Stepwise editing of a minibinder against a PhnB protein

The target is the PhnB protein from Burkholderiaceae, annotated as a putative DNA binding 3-demethylubiquinone-9 3-methyltransferase domain protein.

Target sequence: MQLDTYLFYHGDCADALALYQAAFGAQIHTLVRFRDTPDAANVPPEWHDKVMHGVFSVGPNAIMVSDGQFGQPRREYSGFTLSIAADDAASGERVFTTLSDGGDILTPWQSTFFTQGFGMVKDRFGVPWLINVVHPEEAAAA

Starting sequence of the 69-residue binder: MDYAKMSEEELFDESIKQQKVYAEAVKSASPEEKKELAKEAAKSLAEIGKYSEPADAFNQEFLKYLEKQ

The two are predicted to dock like this:
Amino acid sequence: MQLDTYLFYHGDCADALALYQAAFGAQIHTLVRFRDTPDAANVPPEWHDKVMHGVFSVGPNAIMVSDGQFGQPRREYSGFTLSIAADDAASGERVFTTLSDGGDILTPWQSTFFTQGFGMVKDRFGVPWLINVVHPEEAAAA
Amino acid sequence: MDYAKMSEEELFDESIKQQKVYAEAVKSASPEEKKELAKEAAKSLAEIGKYSEPADAFNQEFLKYLEKQ
Repeated sequence: MQLDTYLFYHGDCADALALYQAAFGAQIHTLVRFRDTPDAANVPPEWHDKVMHGVFSVGPNAIMVSDGQFGQPRREYSGFTLSIAADDAASGERVFTTLSDGGDILTPWQSTFFTQGFGMVKDRFGVPWLINVVHPEEAAAA
Repeated sequence: MDYAKMSEEELFDESIKQQKVYAEAVKSASPEEKKELAKEAAKSLAEIGKYSEPADAFNQEFLKYLEKQ
């Protein structure tokens, strides 16, 4: 039995994957566009290059992605966040800064006495992210 | 203190202010006192969390840190 996350975009899924590759080195395992499916003839030409199904990973975890069916309205994400545990302050800040391009910063990137960095951002596709750096003592022990 | 009128930045700053008070208090606390301080911190920071989900998430990370002290 396996649990997976499935994120739906609205024609911009490929751009989202490019952002995630730039931000945290997402590995793309699967990418199927609507033009390459058996049902392509029933999909309007303007949706042929959109992502029917994709899979990317960050470490051991995989996330499924899609642009969904043609004609569906863009939906807002609420009630969850994708959490990234960064290995150090430099990588955490880079991930946060890259994900925040064109998005909405919910909590500014900052360090304080108990963490080397914390920030929350909704990327330009509406996906909410939380980036945190492990406590310095725990990071050193690794 | 009227959290409903505060910006996200102000709620974040107020959170840090309260976190520093509790982090200082646990430095000289007994194990039993640390347990009570953790409960007080959770209750006090939760009032801020009612008005900001980002601040609430930030305060949860602090509470994990505080438990390890």

All structures and binding changes described here are the predictions of a computational model, not experimental observations.

The first step is P54V, which, when placed in the starting design, is predicted to shift binding to the target favorably. Position 54 lies in the binder's third helix, where proline touches L106 on a strand of the target. Valine instead rests against the target's T107 and M120. Elsewhere, the binder's E61 picks up target L130, while its Q19 loses target F114. A small branched hydrocarbon side chain plausibly fits this largely nonpolar strand surface better than the proline ring does. The variant becomes the template, the design on which the next edits are made.

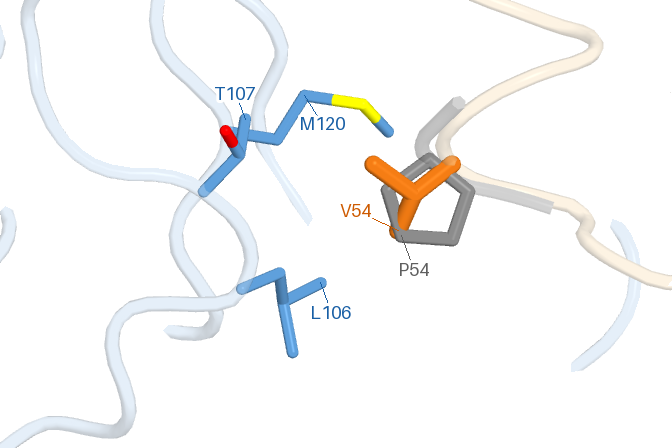
P54V beside target residues L106, T107 and M120, with the old side chain in gray, the new one in orange and the target's residues in blue. Only one of the repeated predictions is pictured each time, with dashes for its possible hydrogen bonds; the text goes by what most predictions agree on, which may be fewer bonds.

Bearing the F58L+K68W substitutions, both in the third helix, the binder is predicted to bind the target more strongly. F58 lies against the target's T112, F114 and F118, and the smaller leucine keeps both phenylalanines while giving up T112. K68 touches only target E138, whereas tryptophan spreads across H135, E137 and E138. The binder's I16 now reaches T112 and F113 and its V54 reaches L106, although E61 loses its packing against L130 and N132. Leucine may let the helices settle more closely, and the broad indole ring may cover more of the target, but their contributions cannot be separated. Both edits enter the template.

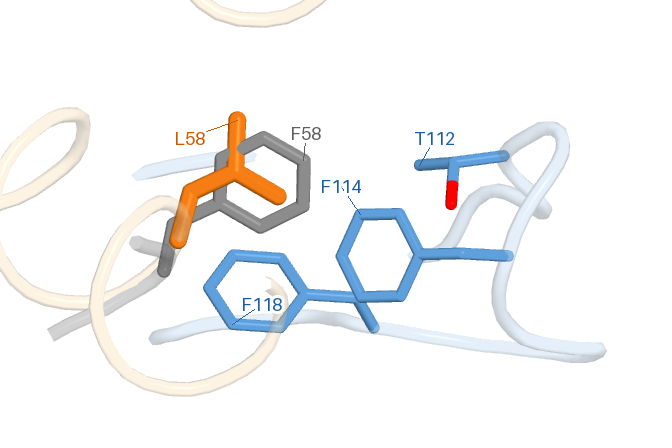
F58L with target residues T112, F114 and F118.

Following Q19P+K20V in the first helix, the predicted affinity of the binder decreases sharply, with the template as reference. Both original side chains lean against F113 in a target loop. Proline keeps F113 and adds F114, but valine only grazes F113. The binder's I16 loses T112 and F113 and its Y65 loses H135, and new contacts elsewhere, including a hydrogen bond from E61 to target T115, do not compensate. Proline lacks the backbone amide hydrogen that a helix needs, so distortion is one likely cause, and the short reach of valine is another. The template is unchanged.

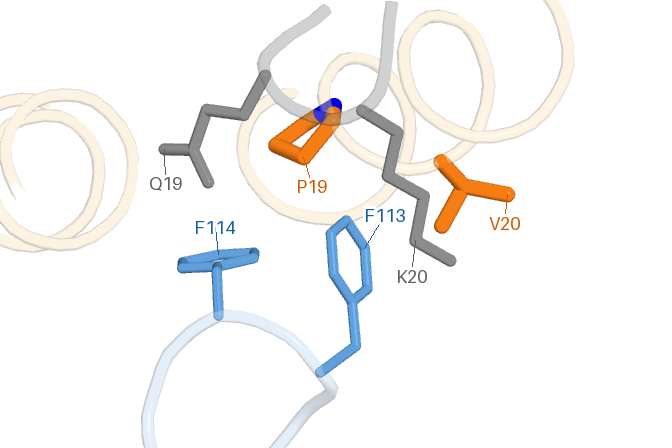
Q19P+K20V with target residues F113 and F114.

Modelled binding of the target improves after Y22F+E61D. Position 22, in the first helix, has no persistent contact with the target as either residue. In the third helix, E61 lies against the target's F114 and F118 and hydrogen bonds to N132. Aspartate retains all of this, fits more closely against N132 and adds hydrogen bonds to H135, including one involving the backbone. The binder's Q19 regains F114, and its W68 trades H135 for A141. The shorter side chain appears to hold the carboxylate at a better distance from these polar partners, although an indirect contribution from Y22F is not excluded. Both edits are carried forward.

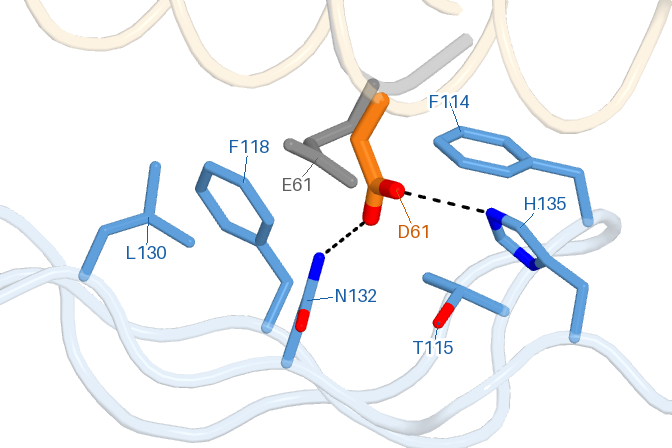
E61D with target residues F114, T115, F118, L130, N132 and H135.

F62Y+Y65M, when placed in the template, is predicted to shift binding very unfavorably. In the template's third helix, F62 sits against the target's F113 and F114, and Y65 against F114 and H135. The variant cannot be positioned reliably on the target, so there are no new contacts to compare. It adds a hydroxyl at a nonpolar contact and replaces a neighboring ring with a flexible chain, and either change could upset the fit around F114. Neither edit is kept.

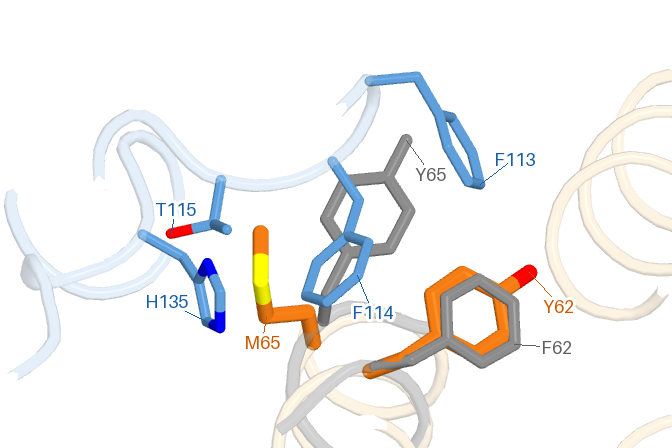
F62Y+Y65M laid onto the template's pose, with target residues F113, F114, T115 and H135.

With the I16L+Q69S substitutions, the binder is expected to bind the target less strongly. Leucine at position 16 of the first helix touches the same target residues as isoleucine, T112 and F113. At the binder's C-terminus, Q69 hydrogen bonds to target E137, whereas serine makes no lasting contact. The binder's Q19 also slips off F114. Serine is probably too short to reach E137, though the altered branching at position 16 may share the cost. The template stays as it is.

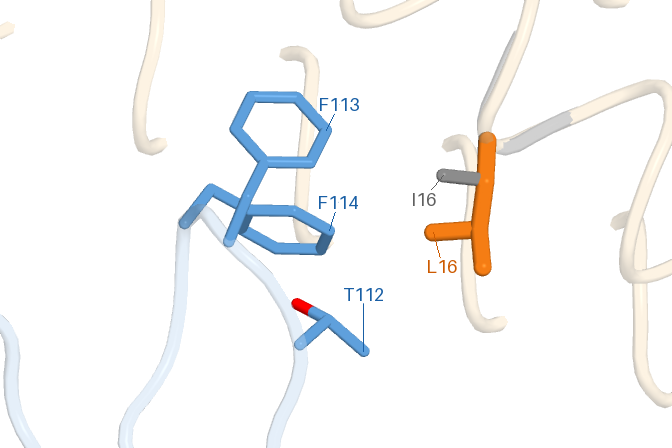
I16L with target residues T112, F113 and F114.

Predicted affinity following F12T falls far below that of the template. F12, in the first helix, rests against Q110 in the target loop that leads to F113 and F114. Threonine does not stay in contact with the target, and the binder's I16 loses T112 as well. Because the edit is made alone, the loss can be assigned to position 12. The large ring seems both to supply a contact of its own and to keep this part of the helix seated on the loop. F12 is retained.

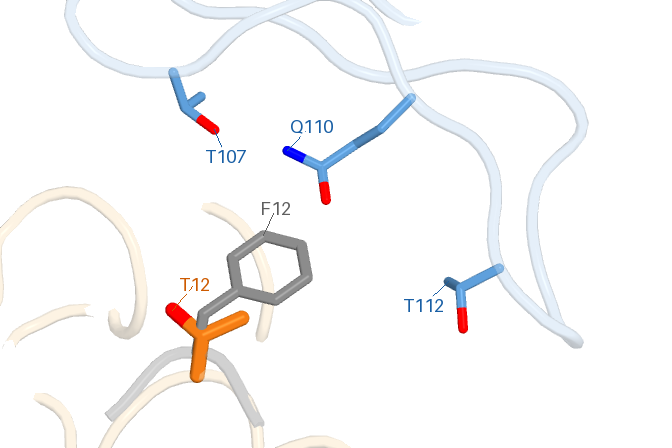
F12T with target residues T107, Q110 and T112.

Computed binding deteriorates markedly after V54G+W68R. Valine contacts the target's L106, T107 and M120, while glycine only skims T107, F118 and M120. Tryptophan covers E137, E138 and A141 on a target helix, while arginine keeps only E138, with which it forms a salt bridge. The binder's F12 gains T107, but I16 loses T112 and D61 loses its backbone hydrogen bond with H135. The new charge pair apparently cannot make up for reduced packing at both ends of the third helix, which glycine may also make less stable. The edits are discarded.

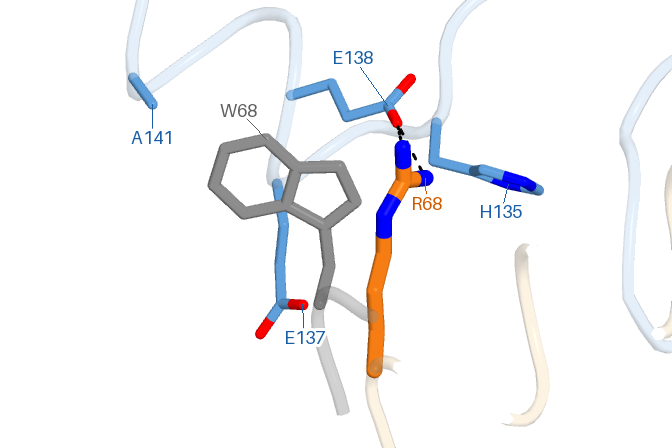
W68R with target residues H135, E137, E138 and A141.

A57M+W68K, introduced into the template, produces a large unfavorable shift in predicted binding. A57, in the third helix, touches target M120, and W68 covers E137, E138 and A141. No dependable bound arrangement emerges for the variant. Methionine may be too large for the space that alanine occupies, and lysine gives up the broad ring. Since the starting design also carries K68 and does have a modelled interface, crowding at position 57 is a reasonable suspicion, but it is not tested alone. The template is unchanged.

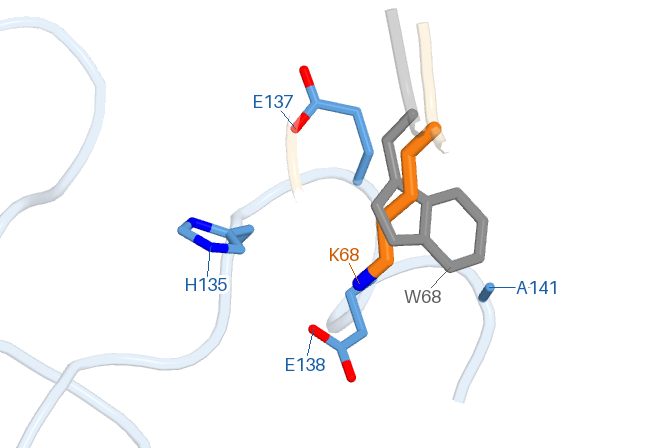
W68K laid onto the template's pose, with target residues H135, E137, E138 and A141.

Bearing the A25K substitution, the binder is predicted to bind the target with about the same strength. Position 25 is in the first helix, and neither alanine nor lysine engages the target there. The added length and positive charge presumably find no partner and cause no obstruction. The template keeps A25.

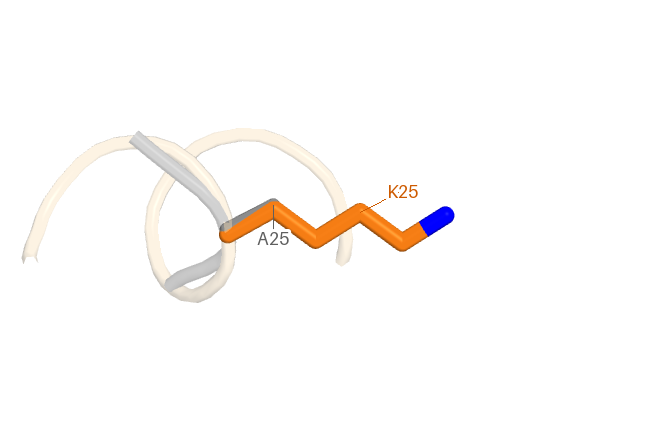
A25K, with no target residue close enough to be drawn.

Relative to the template, modelled affinity following D61E+Y65R decreases greatly. Glutamate still lies against the target's F114 and F118, but it loses the hydrogen bonds that aspartate makes to N132 and H135 and brings its negative charge near target E138. Arginine preserves the contacts of Y65 with F114 and H135 and adds hydrogen bonds to the target backbone at F114 and V133. The result agrees with the earlier indication that the shorter acid suits position 61, although losing the aromatic ring at 65 may also matter. Neither edit is adopted.

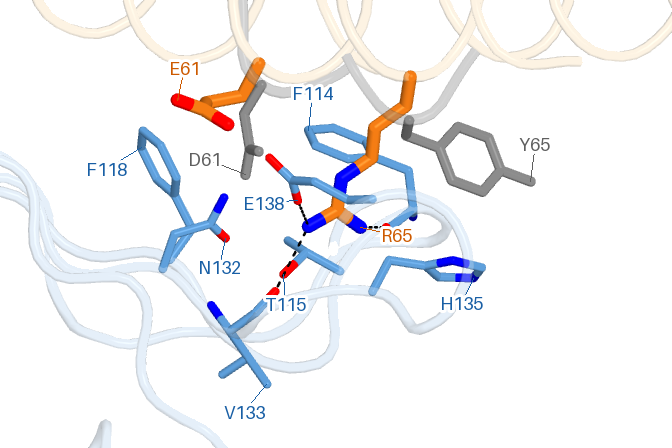
D61E+Y65R with target residues F114, T115, F118, N132, V133, H135 and E138.

Binding after V54F+D61L is predicted to deteriorate substantially. Phenylalanine keeps only target L106, giving up the T107 and M120 contacts of valine, which suggests that the ring is too bulky to sit in the same place. Leucine lies against the target's F114, F118, L130 and N132, but its side chain cannot hydrogen bond, and the links that D61 makes to N132 and H135 disappear. The binder's Q19 also loses F114. Greater hydrophobic bulk at these two positions appears to be a poor exchange for close fit and polar pairing. The template keeps V54 and D61.

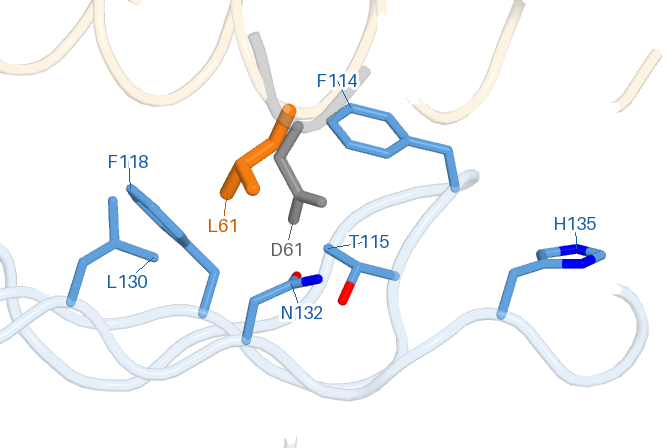
D61L with target residues F114, T115, F118, L130, N132 and H135.

D61A+W68Y, when placed in the template, is computed to shift binding strongly in the unfavorable direction. Alanine retains only target F114, losing F118 and all hydrogen bonding to N132 and H135. Tyrosine touches the same target residues as tryptophan, E137, E138 and A141. A salt bridge between the binder's K64 and target E138 is also lost. The contacts point mainly to position 61, but the smaller ring at 68 is not assessed separately. The edits are not carried forward.

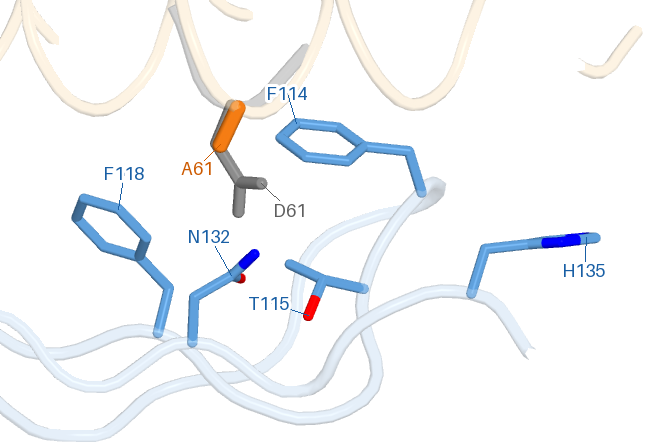
D61A with target residues F114, T115, F118, N132 and H135.

Carrying E67K, the binder is expected to bind the target with essentially unchanged strength. Although position 67 adjoins W68 in the third helix, neither glutamate nor lysine there makes a sustained contact with the target. The charge reversal probably falls too far from the target's E137 and E138 to matter. E67 stays in the template.

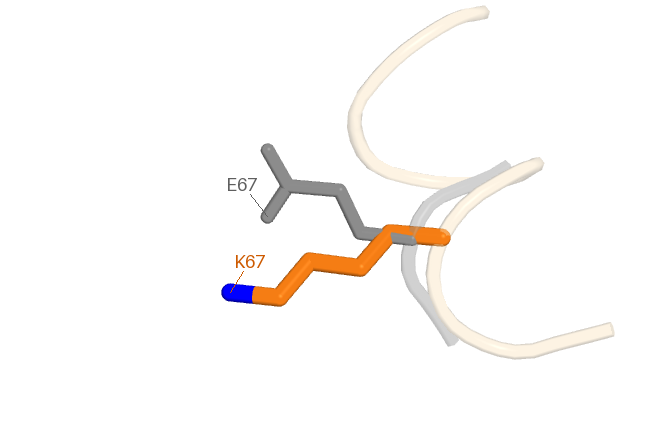
E67K, with no target residue close enough to be drawn.

Predicted affinity following D56T is maintained at about the template's level. This third-helix position stays clear of the target with either side chain, which likely explains why removing its charge has little effect. The binder's F12 gains a contact with target T112, without evident benefit. The edit is not kept.

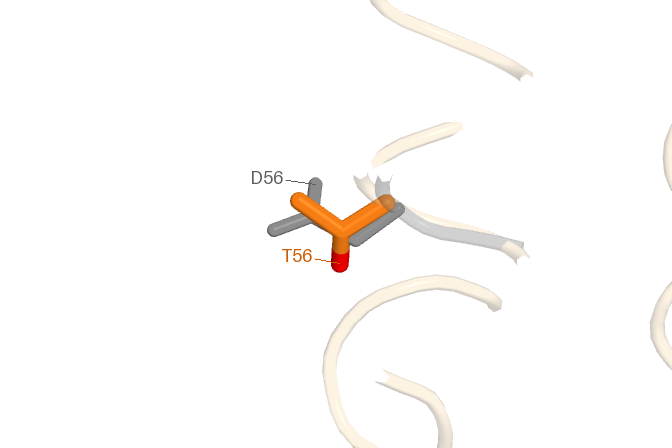
D56T, with no target residue close enough to be drawn.

Modelled binding of the target deteriorates severely after F62W+Y65N. The binder's F62 and Y65 flank target F114 in the template, also touching F113 and H135 respectively, and with both replaced the binder's position on the target becomes uncertain. Tryptophan may overfill the space at 62, while the small, polar asparagine cannot offer a ring at 65. As with F62Y+Y65M, the result implicates the pair without showing which member matters more. The template is unchanged.

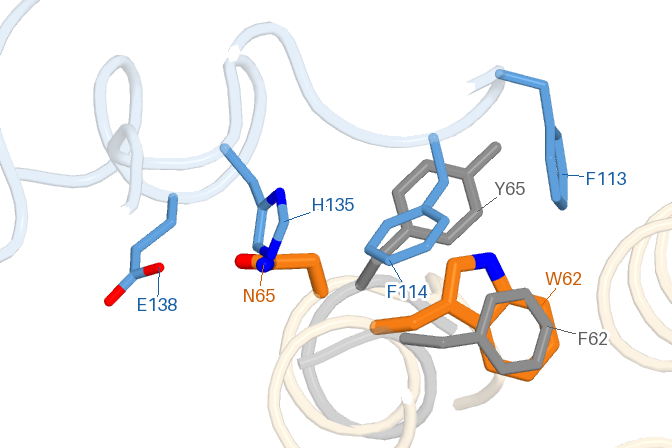
F62W+Y65N laid onto the template's pose, with target residues F113, F114, H135 and E138.

The best design overall is the template carrying Y22F+P54V+F58L+E61D+K68W. It is predicted to bind far better than the starting design, and its interface is modelled with confidence.

Final sequence: MDYAKMSEEELFDESIKQQKVFAEAVKSASPEEKKELAKEAAKSLAEIGKYSEVADALNQDFLKYLEWQ

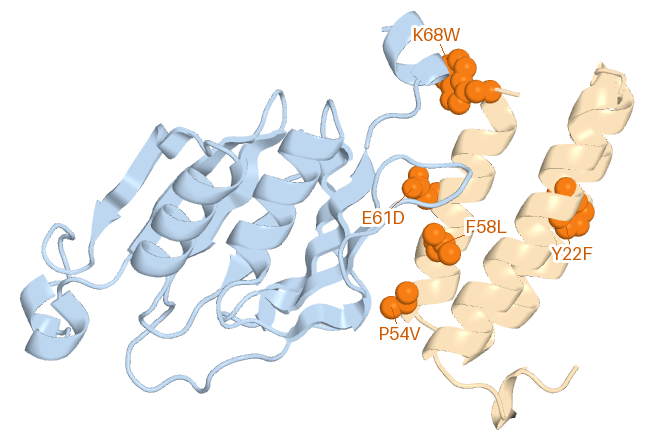
The whole final complex, with the target in pale blue, the binder in pale orange and the side chains that differ from the start as orange spheres.

The predictions favor a binder that surrounds the target's F113 and F114 with side chains from its first and third helices. In the first helix, they favor a large ring at position 12 against target Q110, supported by I16, Q19, K20 and A23 along the loop. In the third, they favor compact nonpolar residues, V54, A57 and L58, over the target's L106, T107, F118 and M120, followed by the aromatic pair F62 and Y65 around F114. Position 61 is best served by a short acid that hydrogen bonds to N132 and H135. Toward the C-terminus, a broad ring at 68 covers the target helix, while K64 pairs with E138 and Q69 with E137.

The predictions disfavor shrinking F12, placing proline within the first helix, using glycine or a bulky ring at 54, enlarging A57, replacing D61 or W68, and exchanging F62 and Y65 together. Apart from F12, these cautions rest on paired edits and are less certain for any one position. The substitutions tried at 25, 56 and 67, away from the target, leave predicted binding about where it was.